The starting design is a 115-residue nanobody set against the helices of a tetratricopeptide repeat protein from Vibrio parahaemolyticus. All structures and effects described here are predictions, with no input from binding measurements.

Target sequence: RSSDLVLPTIALFINGQAVDGLGGPQPIDAIATMLQKHLPSPDEQLLKQVSELLQQGEHAQALSIIHTLPPELQERGDVKLAMADCLLETKQFDIAQELLNAIPLEYQDNYYKSLIAKLELHL

Starting nanobody: QVQLVESGGGLVQAGGSLRLSCAASGFTIKPSILYWYRQAPGKEREWVAAIYSSGGSTEYADSVKGRFTISRDNAKNTVYLQMNSLKPEDTAVYYCYVYGARSYWGQGTQVTVSA

Predicted complex (target, then binder):
Amino acid sequence: RSSDLVLPTIALFINGQAVDGLGGPQPIDAIATMLQKHLPSPDEQLLKQVSELLQQGEHAQALSIIHTLPPELQERGDVKLAMADCLLETKQFDIAQELLNAIPLEYQDNYYKSLIAKLELHL
Amino acid sequence: QVQLVESGGGLVQAGGSLRLSCAASGFTIKPSILYWYRQAPGKEREWVAAIYSSGGSTEYADSVKGRFTISRDNAKNTVYLQMNSLKPEDTAVYYCYVYGARSYWGQGTQVTVSA
């Protein structure tokens, strides 16, 4: 073993940069574990889709994805803002107001302020 | 004390029907989005249905569309799930979930659909 050259070496590249690697022969599950560290989680992928859909004005589709998120993630302030955005666009003003009133201070950014203004136009 | 109590679960033959109820106490459901989720053995909890706070608009997971109906009675502080044309794949623990400024889970009720 120690007299054997370390062959093969496995390197993972992202955008032309080596970000991880394994030396010597490796079982398939070790290779899979290495790859998993560098892939976005299913939840992160869904949140990216929500952001993209909202940027495109596709609020109904974004809302459908938010429903599929784990409830614990739905409680996060940025996800509540995204939910409120969708709810305002679909005229669910009672719940949108309740969510916006509960947004923590650290999430009360320009996006939040735009949603508050939009809500106030309909009250 | 805040409480959500599901009821109406049980054993039913495929093709049968059940109606689940979730009664809330200690808070009002009126401003909230009401959900049903389910969790089958060995699987992640999955969304089943939602009903919004105004207008009575509803949404359903594709797997239950046309078979399940979510409804709410704000005066009784209760959400319902009418389940028709049940399939063995619908076997799960069903949870109500009240989403708003604060959110609450029920303890769940077992639904078992035999072939």

Numbering runs sequentially along each chain, without an antibody scheme. The binder's Tyr35, Trp47, Ala50, Tyr52 and Glu59 surround the target's His67, and its Ile33 and Tyr99 cover a hydrophobic patch formed by the target's Met83, Leu87, Ile95 and Leu99. CDR2 reaches the target's Gln92, while CDR3 hydrogen-bonds to its Gln74, Glu75 and Lys80.

Each step mutates the incumbent, the best design so far. Mutated residues belong to the binder, and their contact partners to the target.

## Step 1: position 35

The mutation is tyrosine 35 to leucine in CDR1, where the tyrosine stacks against His67 and hydrogen-bonds to it. Bearing this substitution, the binder is predicted to bind with about unchanged strength, and the incumbent stays. Leucine keeps the packing without the hydrogen bond, suggesting that this bond is dispensable.

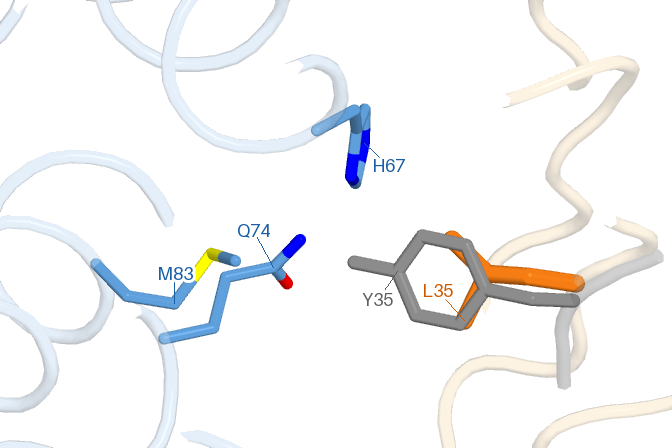
Tyrosine 35 to leucine near His67, Gln74 and Met83, with the old side chain gray, the new one orange and target residues blue. These views use one predicted model apiece and draw its polar contacts as dashes; only those that persist from model to model count as bonds in the text.

## Step 2: position 35

Tyrosine 35 to phenylalanine removes only the hydroxyl that bonds to His67. Here the mutation lowers predicted binding. The ring still meets His67, while the binder's Ile33 loses Met83 and its Ser54 loses a bond to Gln92. Leucine incurs those losses too, so the contacts do not explain the difference.

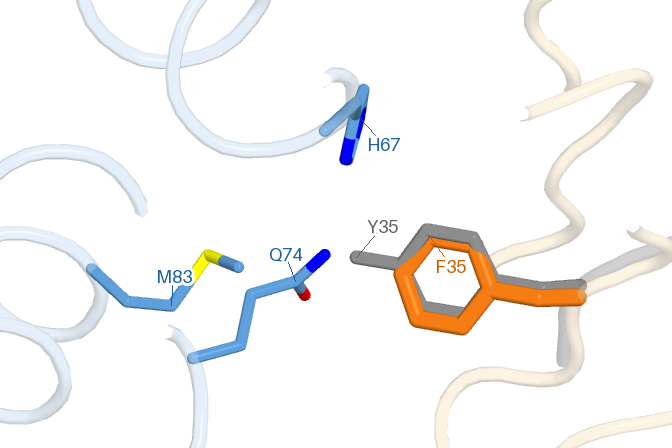
Tyrosine 35 to phenylalanine near His67, Gln74 and Met83.

## Step 3: positions 35, 97 and 101

Tyrosine 35 to leucine, beside His67, joins tyrosine 97 to asparagine and alanine 101 to proline in CDR3. Tyr97 contacts Pro71 and bonds to Glu75; Ala101 contacts Glu98 and bonds through its backbone to Lys80. Applied to the incumbent, the set favors binding in the model, and all three mutations carry forward. Leu35 retains His67, Asn97 makes no lasting contact, and Pro101 adds Leu99 and Ala102. Proline may extend the packing and stiffen the loop, but its contribution is not isolated.

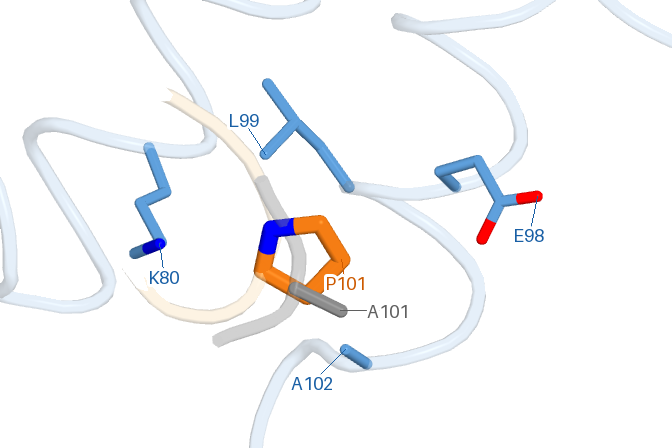
Alanine 101 to proline near Lys80, Glu98, Leu99 and Ala102.

## Step 4: positions 57 and 99

Serine 57 to aspartate in CDR2 accompanies tyrosine 99 to arginine. Ser57 only grazes Gln92, whereas Tyr99 rests on Met83 and Leu99. The predicted interaction loses much of the incumbent's strength, and the variant cannot be placed reliably. A charge on the hydrophobic patch, near the target's Lys80, is a plausible cause, though the aspartate may contribute.

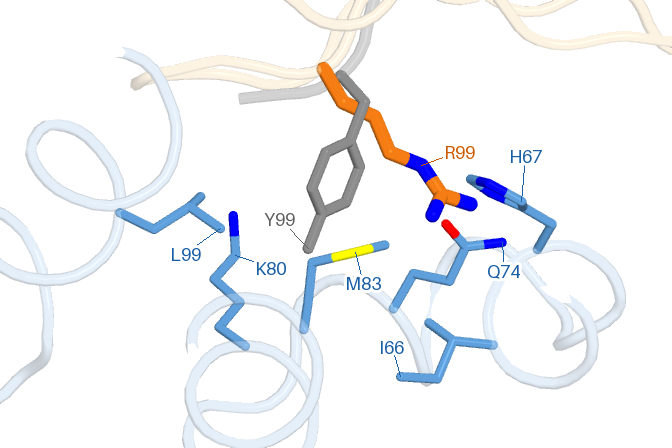
Tyrosine 99 to arginine, overlaid on the earlier pose near His67, Lys80, Met83 and Leu99.

## Step 5: position 59

Glutamate 59 to glutamine alters a CDR2 residue that, in the incumbent, hydrogen-bonds to Ser64. The mutation is predicted to make a tighter binder and is adopted. Gln59 lies against Ser64 and bonds to the backbone of Ala60, and the binder's Trp47 gains contact with Ser64 and Thr68. The likely reason is that an amide can donate a hydrogen bond to a backbone carbonyl, which a carboxylate cannot.

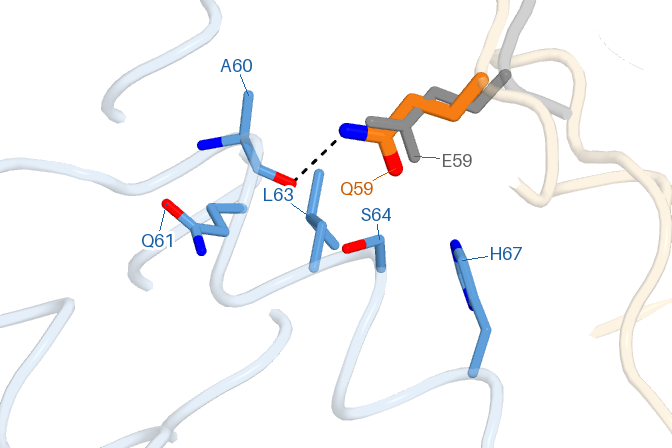
Glutamate 59 to glutamine near Ala60, Ser64 and His67.

## Step 6: positions 59, 99 and 101

The mutations are glutamine 59 to glutamate, tyrosine 99 to leucine and proline 101 to alanine. Gln59 meets Ala60 and Ser64, Tyr99 spans Gln74, Met83 and Leu99, and Pro101 touches Glu98 and Ala102. Bearing all three, the binder is expected to bind far less strongly. No dependable pose emerges. Leucine cannot make tyrosine's bond to the Gln74 backbone, but the two reversions may share the blame.

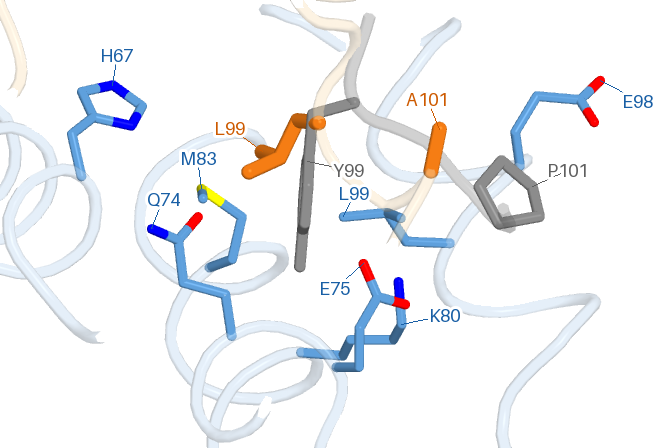
Tyrosine 99 to leucine and proline 101 to alanine, overlaid on the earlier pose near Gln74, Met83, Glu98 and Leu99.

## Step 7: position 53

Serine 53 to isoleucine changes a CDR2 residue whose backbone bonds to Gln92. Here the mutation lowers computed binding. Ile53 holds no stable contact, and the binder's Tyr52 and Ser54 lose packing against His67 and Gln92, respectively. A branched side chain may displace this part of the loop.

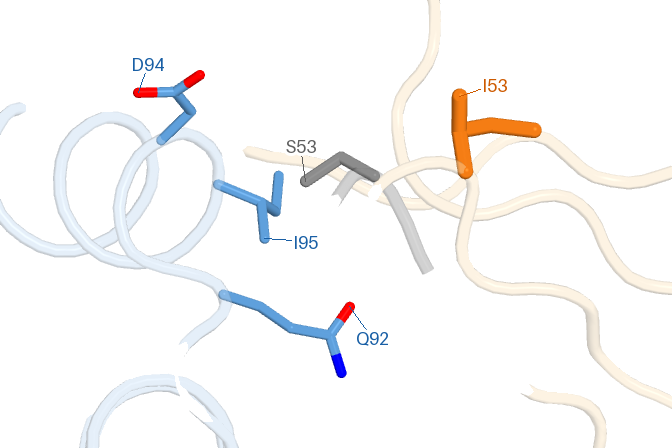
Serine 53 to isoleucine near Gln92, Asp94 and Ile95.

## Step 8: positions 101 and 103

Proline 101 to serine is paired with serine 103 to methionine in CDR3. Pro101 touches Glu98 and Ala102, and Ser103 bonds to Glu75. Applied to the incumbent, the pair is predicted to disfavor binding. Ser101 bonds to Lys80 and Glu98, and Met103 lies along Pro71, Gln74 and Glu75. These gains apparently fail to offset losing the Glu75 bond, the proline ring and the bond from the binder's Gly100 to Lys80.

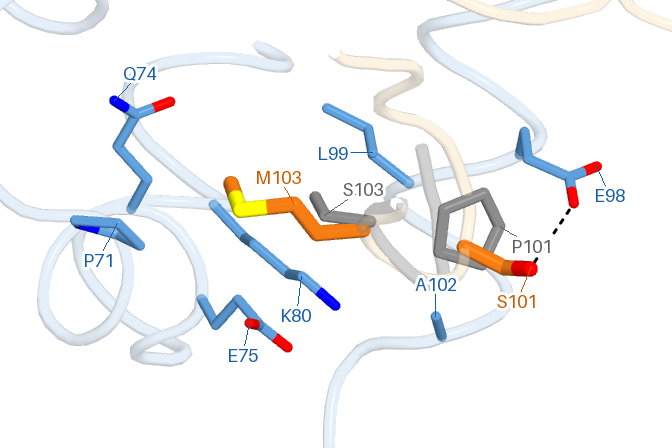
Proline 101 to serine and serine 103 to methionine near Pro71, Glu75, Lys80 and Glu98.

## Step 9: positions 50 and 54

Alanine 50 to valine and serine 54 to arginine both fall in CDR2. Ala50 abuts His67, while Ser54 touches Gln92 and bonds to it through the backbone. The modelled interaction loses strength against the incumbent. Val50 still meets His67 and Arg54 keeps only the backbone bond, while the binder's Tyr52 loses packing against His67. Valine may crowd the histidine, but the two effects are not separated.

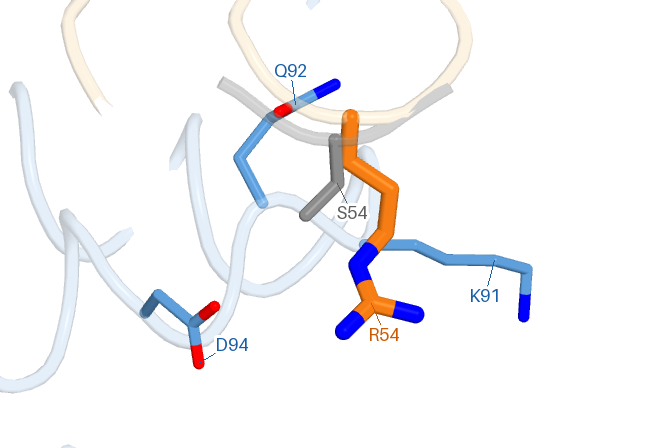
Serine 54 to arginine near Lys91, Gln92 and Asp94.

## Step 10: position 103

Serine 103 to glycine removes the side chain that bonds to Glu75. This is predicted to make a far looser binder, with no well-defined placement. Loss of the hydroxyl, perhaps compounded by a more flexible CDR3, is the probable cause.

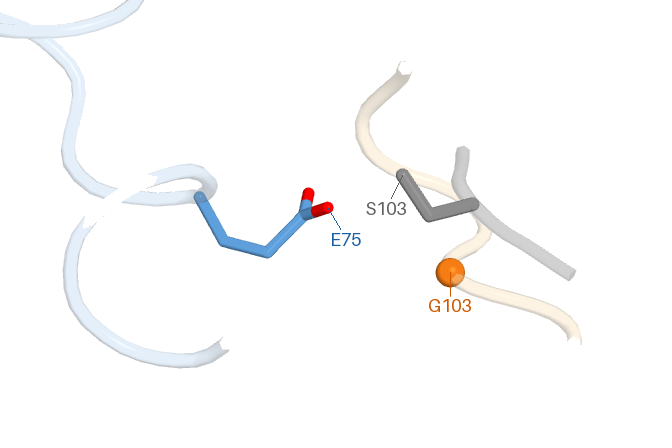
Serine 103 to glycine, overlaid on the earlier pose beside Glu75.

## Step 11: positions 52 and 103

Tyrosine 52 to lysine comes with serine 103 to threonine. Tyr52 contacts Leu63, His67, Leu87 and Gln92 and bonds to the histidine; Ser103 bonds to Glu75. Bearing both, the binder is predicted to bind far less strongly. It adopts another pose, with Lys52 at Leu121 and Leu123 and Thr103 just brushing Glu89 and Lys91. Lysine probably suits the original leucine-lined site poorly, though threonine's share is unknown.

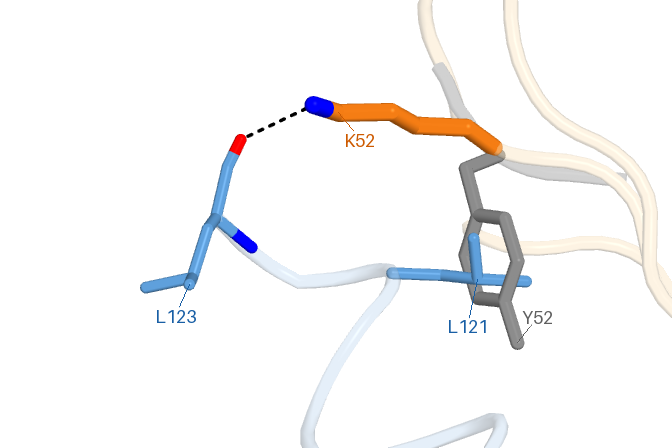
Tyrosine 52 to lysine near Leu121 and Leu123, with the old binder overlaid on the new pose.

## Step 12: positions 33, 54 and 100

The mutations are isoleucine 33 to tyrosine, serine 54 to histidine and glycine 100 to tyrosine. Ile33 sits against Leu87 and Ile95, Ser54 meets Gln92, and the Gly100 backbone bonds to Lys80. Here the set sharply lowers predicted binding, and the pose becomes uncertain. Three added rings may overfill the interface.

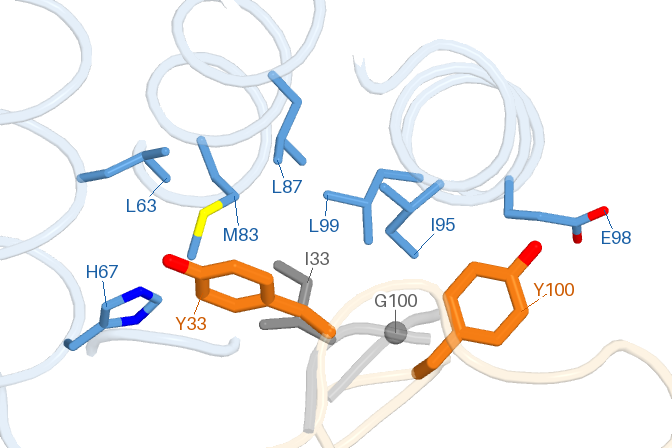
Glycine 100 to tyrosine and isoleucine 33 to tyrosine, overlaid on the earlier pose near Met83, Leu87, Ile95 and Leu99.

## Step 13: positions 32 and 34

Serine 32 to glutamine and leucine 34 to proline both lie in CDR1. Ser32 scarcely reaches Ile95, and Leu34 has no regular partner. Applied to the incumbent, the pair favors computed binding, and both carry forward. Gln32 lies against Ile95 and bonds to Glu98, and the binder's Ser54 gains a bond to the Lys91 backbone. Glutamine's reach may help, as may loop shaping by Pro34, which stays off the target.

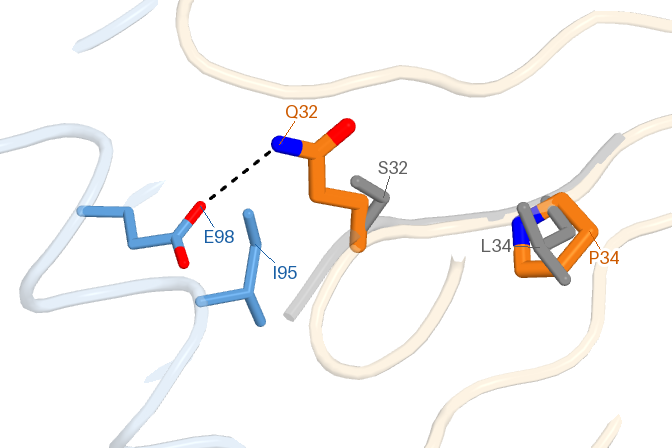
Serine 32 to glutamine and leucine 34 to proline near Ile95 and Glu98.

## Step 14: positions 29, 32 and 59

Isoleucine 29 to leucine in CDR1 joins glutamine 32 to serine and glutamine 59 to glutamate. Ile29 has no consistent contact, Gln32 meets Ile95 and Glu98, and Gln59 meets Ala60 and Ser64. The predicted interaction falls far below the incumbent's strength. Leu29 remains off the target, and Ser32 and Glu59 only skim it. Losing both amides' hydrogen bonds likely accounts for much of the drop.

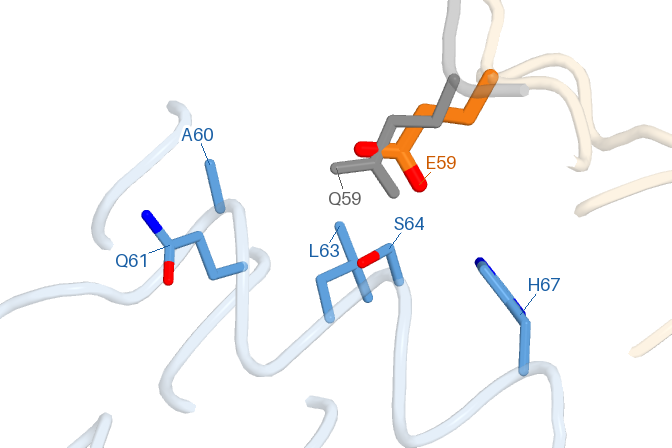
Glutamine 59 to glutamate near Ala60, Leu63, Ser64 and His67.

## Step 15: positions 59 and 99

Glutamine 59 to threonine accompanies tyrosine 99 to arginine. Gln59 bonds to the Ala60 backbone; Tyr99 bonds to the Gln74 backbone and covers Met83 and Leu99. The pair is expected to make a far looser binder, and no credible pose results. Arginine again seems ill-suited to the patch, and threonine may be too short to reach Ala60.

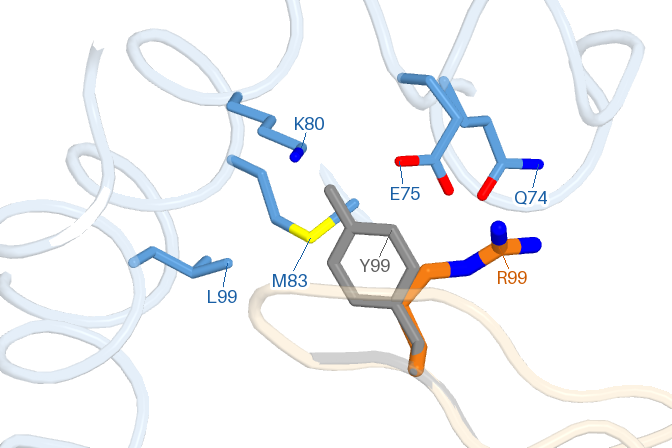
Tyrosine 99 to arginine near Gln74, Lys80, Met83 and Leu99.

## Step 16: position 54

Serine 54 to arginine alone replaces a residue that bonds to Lys91 and Gln92. Bearing it, the binder keeps about the same predicted strength, and the incumbent stays. Arg54 preserves both bonds and lies against Lys91 and Phe93. This tolerance points toward Val50 as the problem in step 9, although the background has since changed.

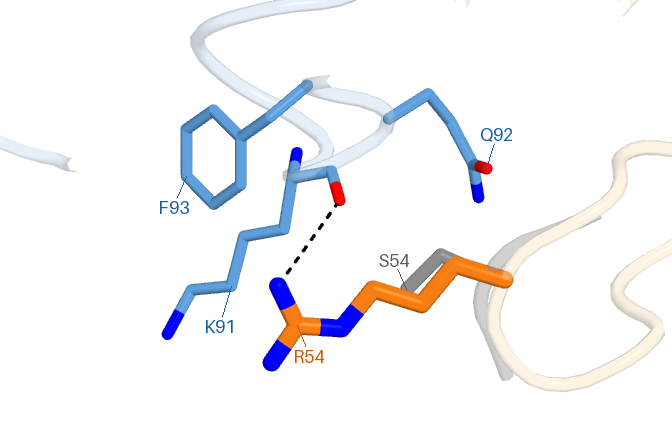
Serine 54 to arginine near Lys91, Gln92 and Phe93.

## Step 17: positions 53 and 103

Serine 53 to valine is combined with serine 103 to arginine, at residues bonded to Gln92 and Glu75, respectively. Here the pair greatly lowers predicted binding, leaving the pose unresolved. Valine may disturb CDR2 as isoleucine appears to, and arginine may be too long despite its complementary charge.

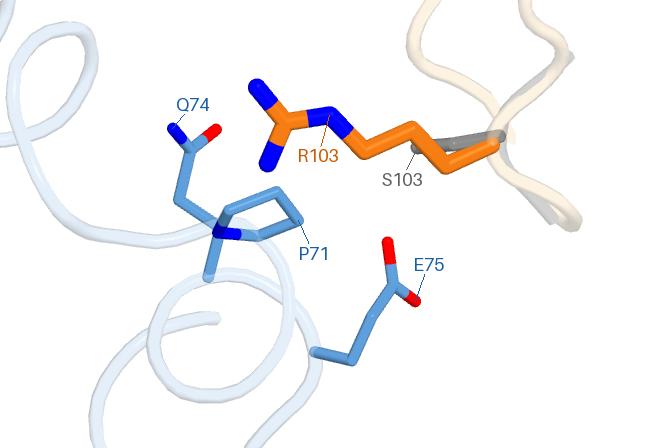
Serine 103 to arginine, overlaid on the earlier pose near Pro71, Gln74 and Glu75.

## The resulting design

The best design is that of step 13, carrying Gln32, Pro34, Leu35, Gln59, Asn97 and Pro101. Its interface is confidently modelled, and its predicted binding is far stronger than at the start.

Final nanobody: QVQLVESGGGLVQAGGSLRLSCAASGFTIKPQIPLWYRQAPGKEREWVAAIYSSGGSTQYADSVKGRFTISRDNAKNTVYLQMNSLKPEDTAVYYCNVYGPRSYWGQGTQVTVSA

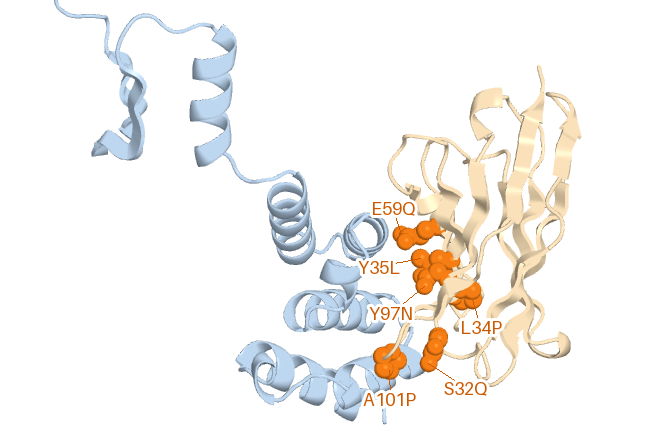
The final complex, with the target pale blue, the binder pale orange and side chains that differ from the start as orange spheres.

The predictions favor a binder that encloses the target's His67 with leucine or tyrosine at 35, Trp47, a small Ala50 and Tyr52, and covers the hydrophobic patch with Ile33 and Tyr99. Around this core, single mutations support a neutral amide at 59 for the Ala60 backbone, serine at 53 beside Gln92 and serine at 103 for Glu75. Gln32, Pro34, Asn97 and Pro101 are favored only as members of combinations, while position 54 accepts serine or arginine.

The predictions argue against phenylalanine at 35, glutamate at 59, isoleucine at 53 and glycine at 103. Less certainly, since these appear only alongside other mutations, they also disfavor replacing Tyr52 or Tyr99 and adding bulk at 33, 50, 100 or 103.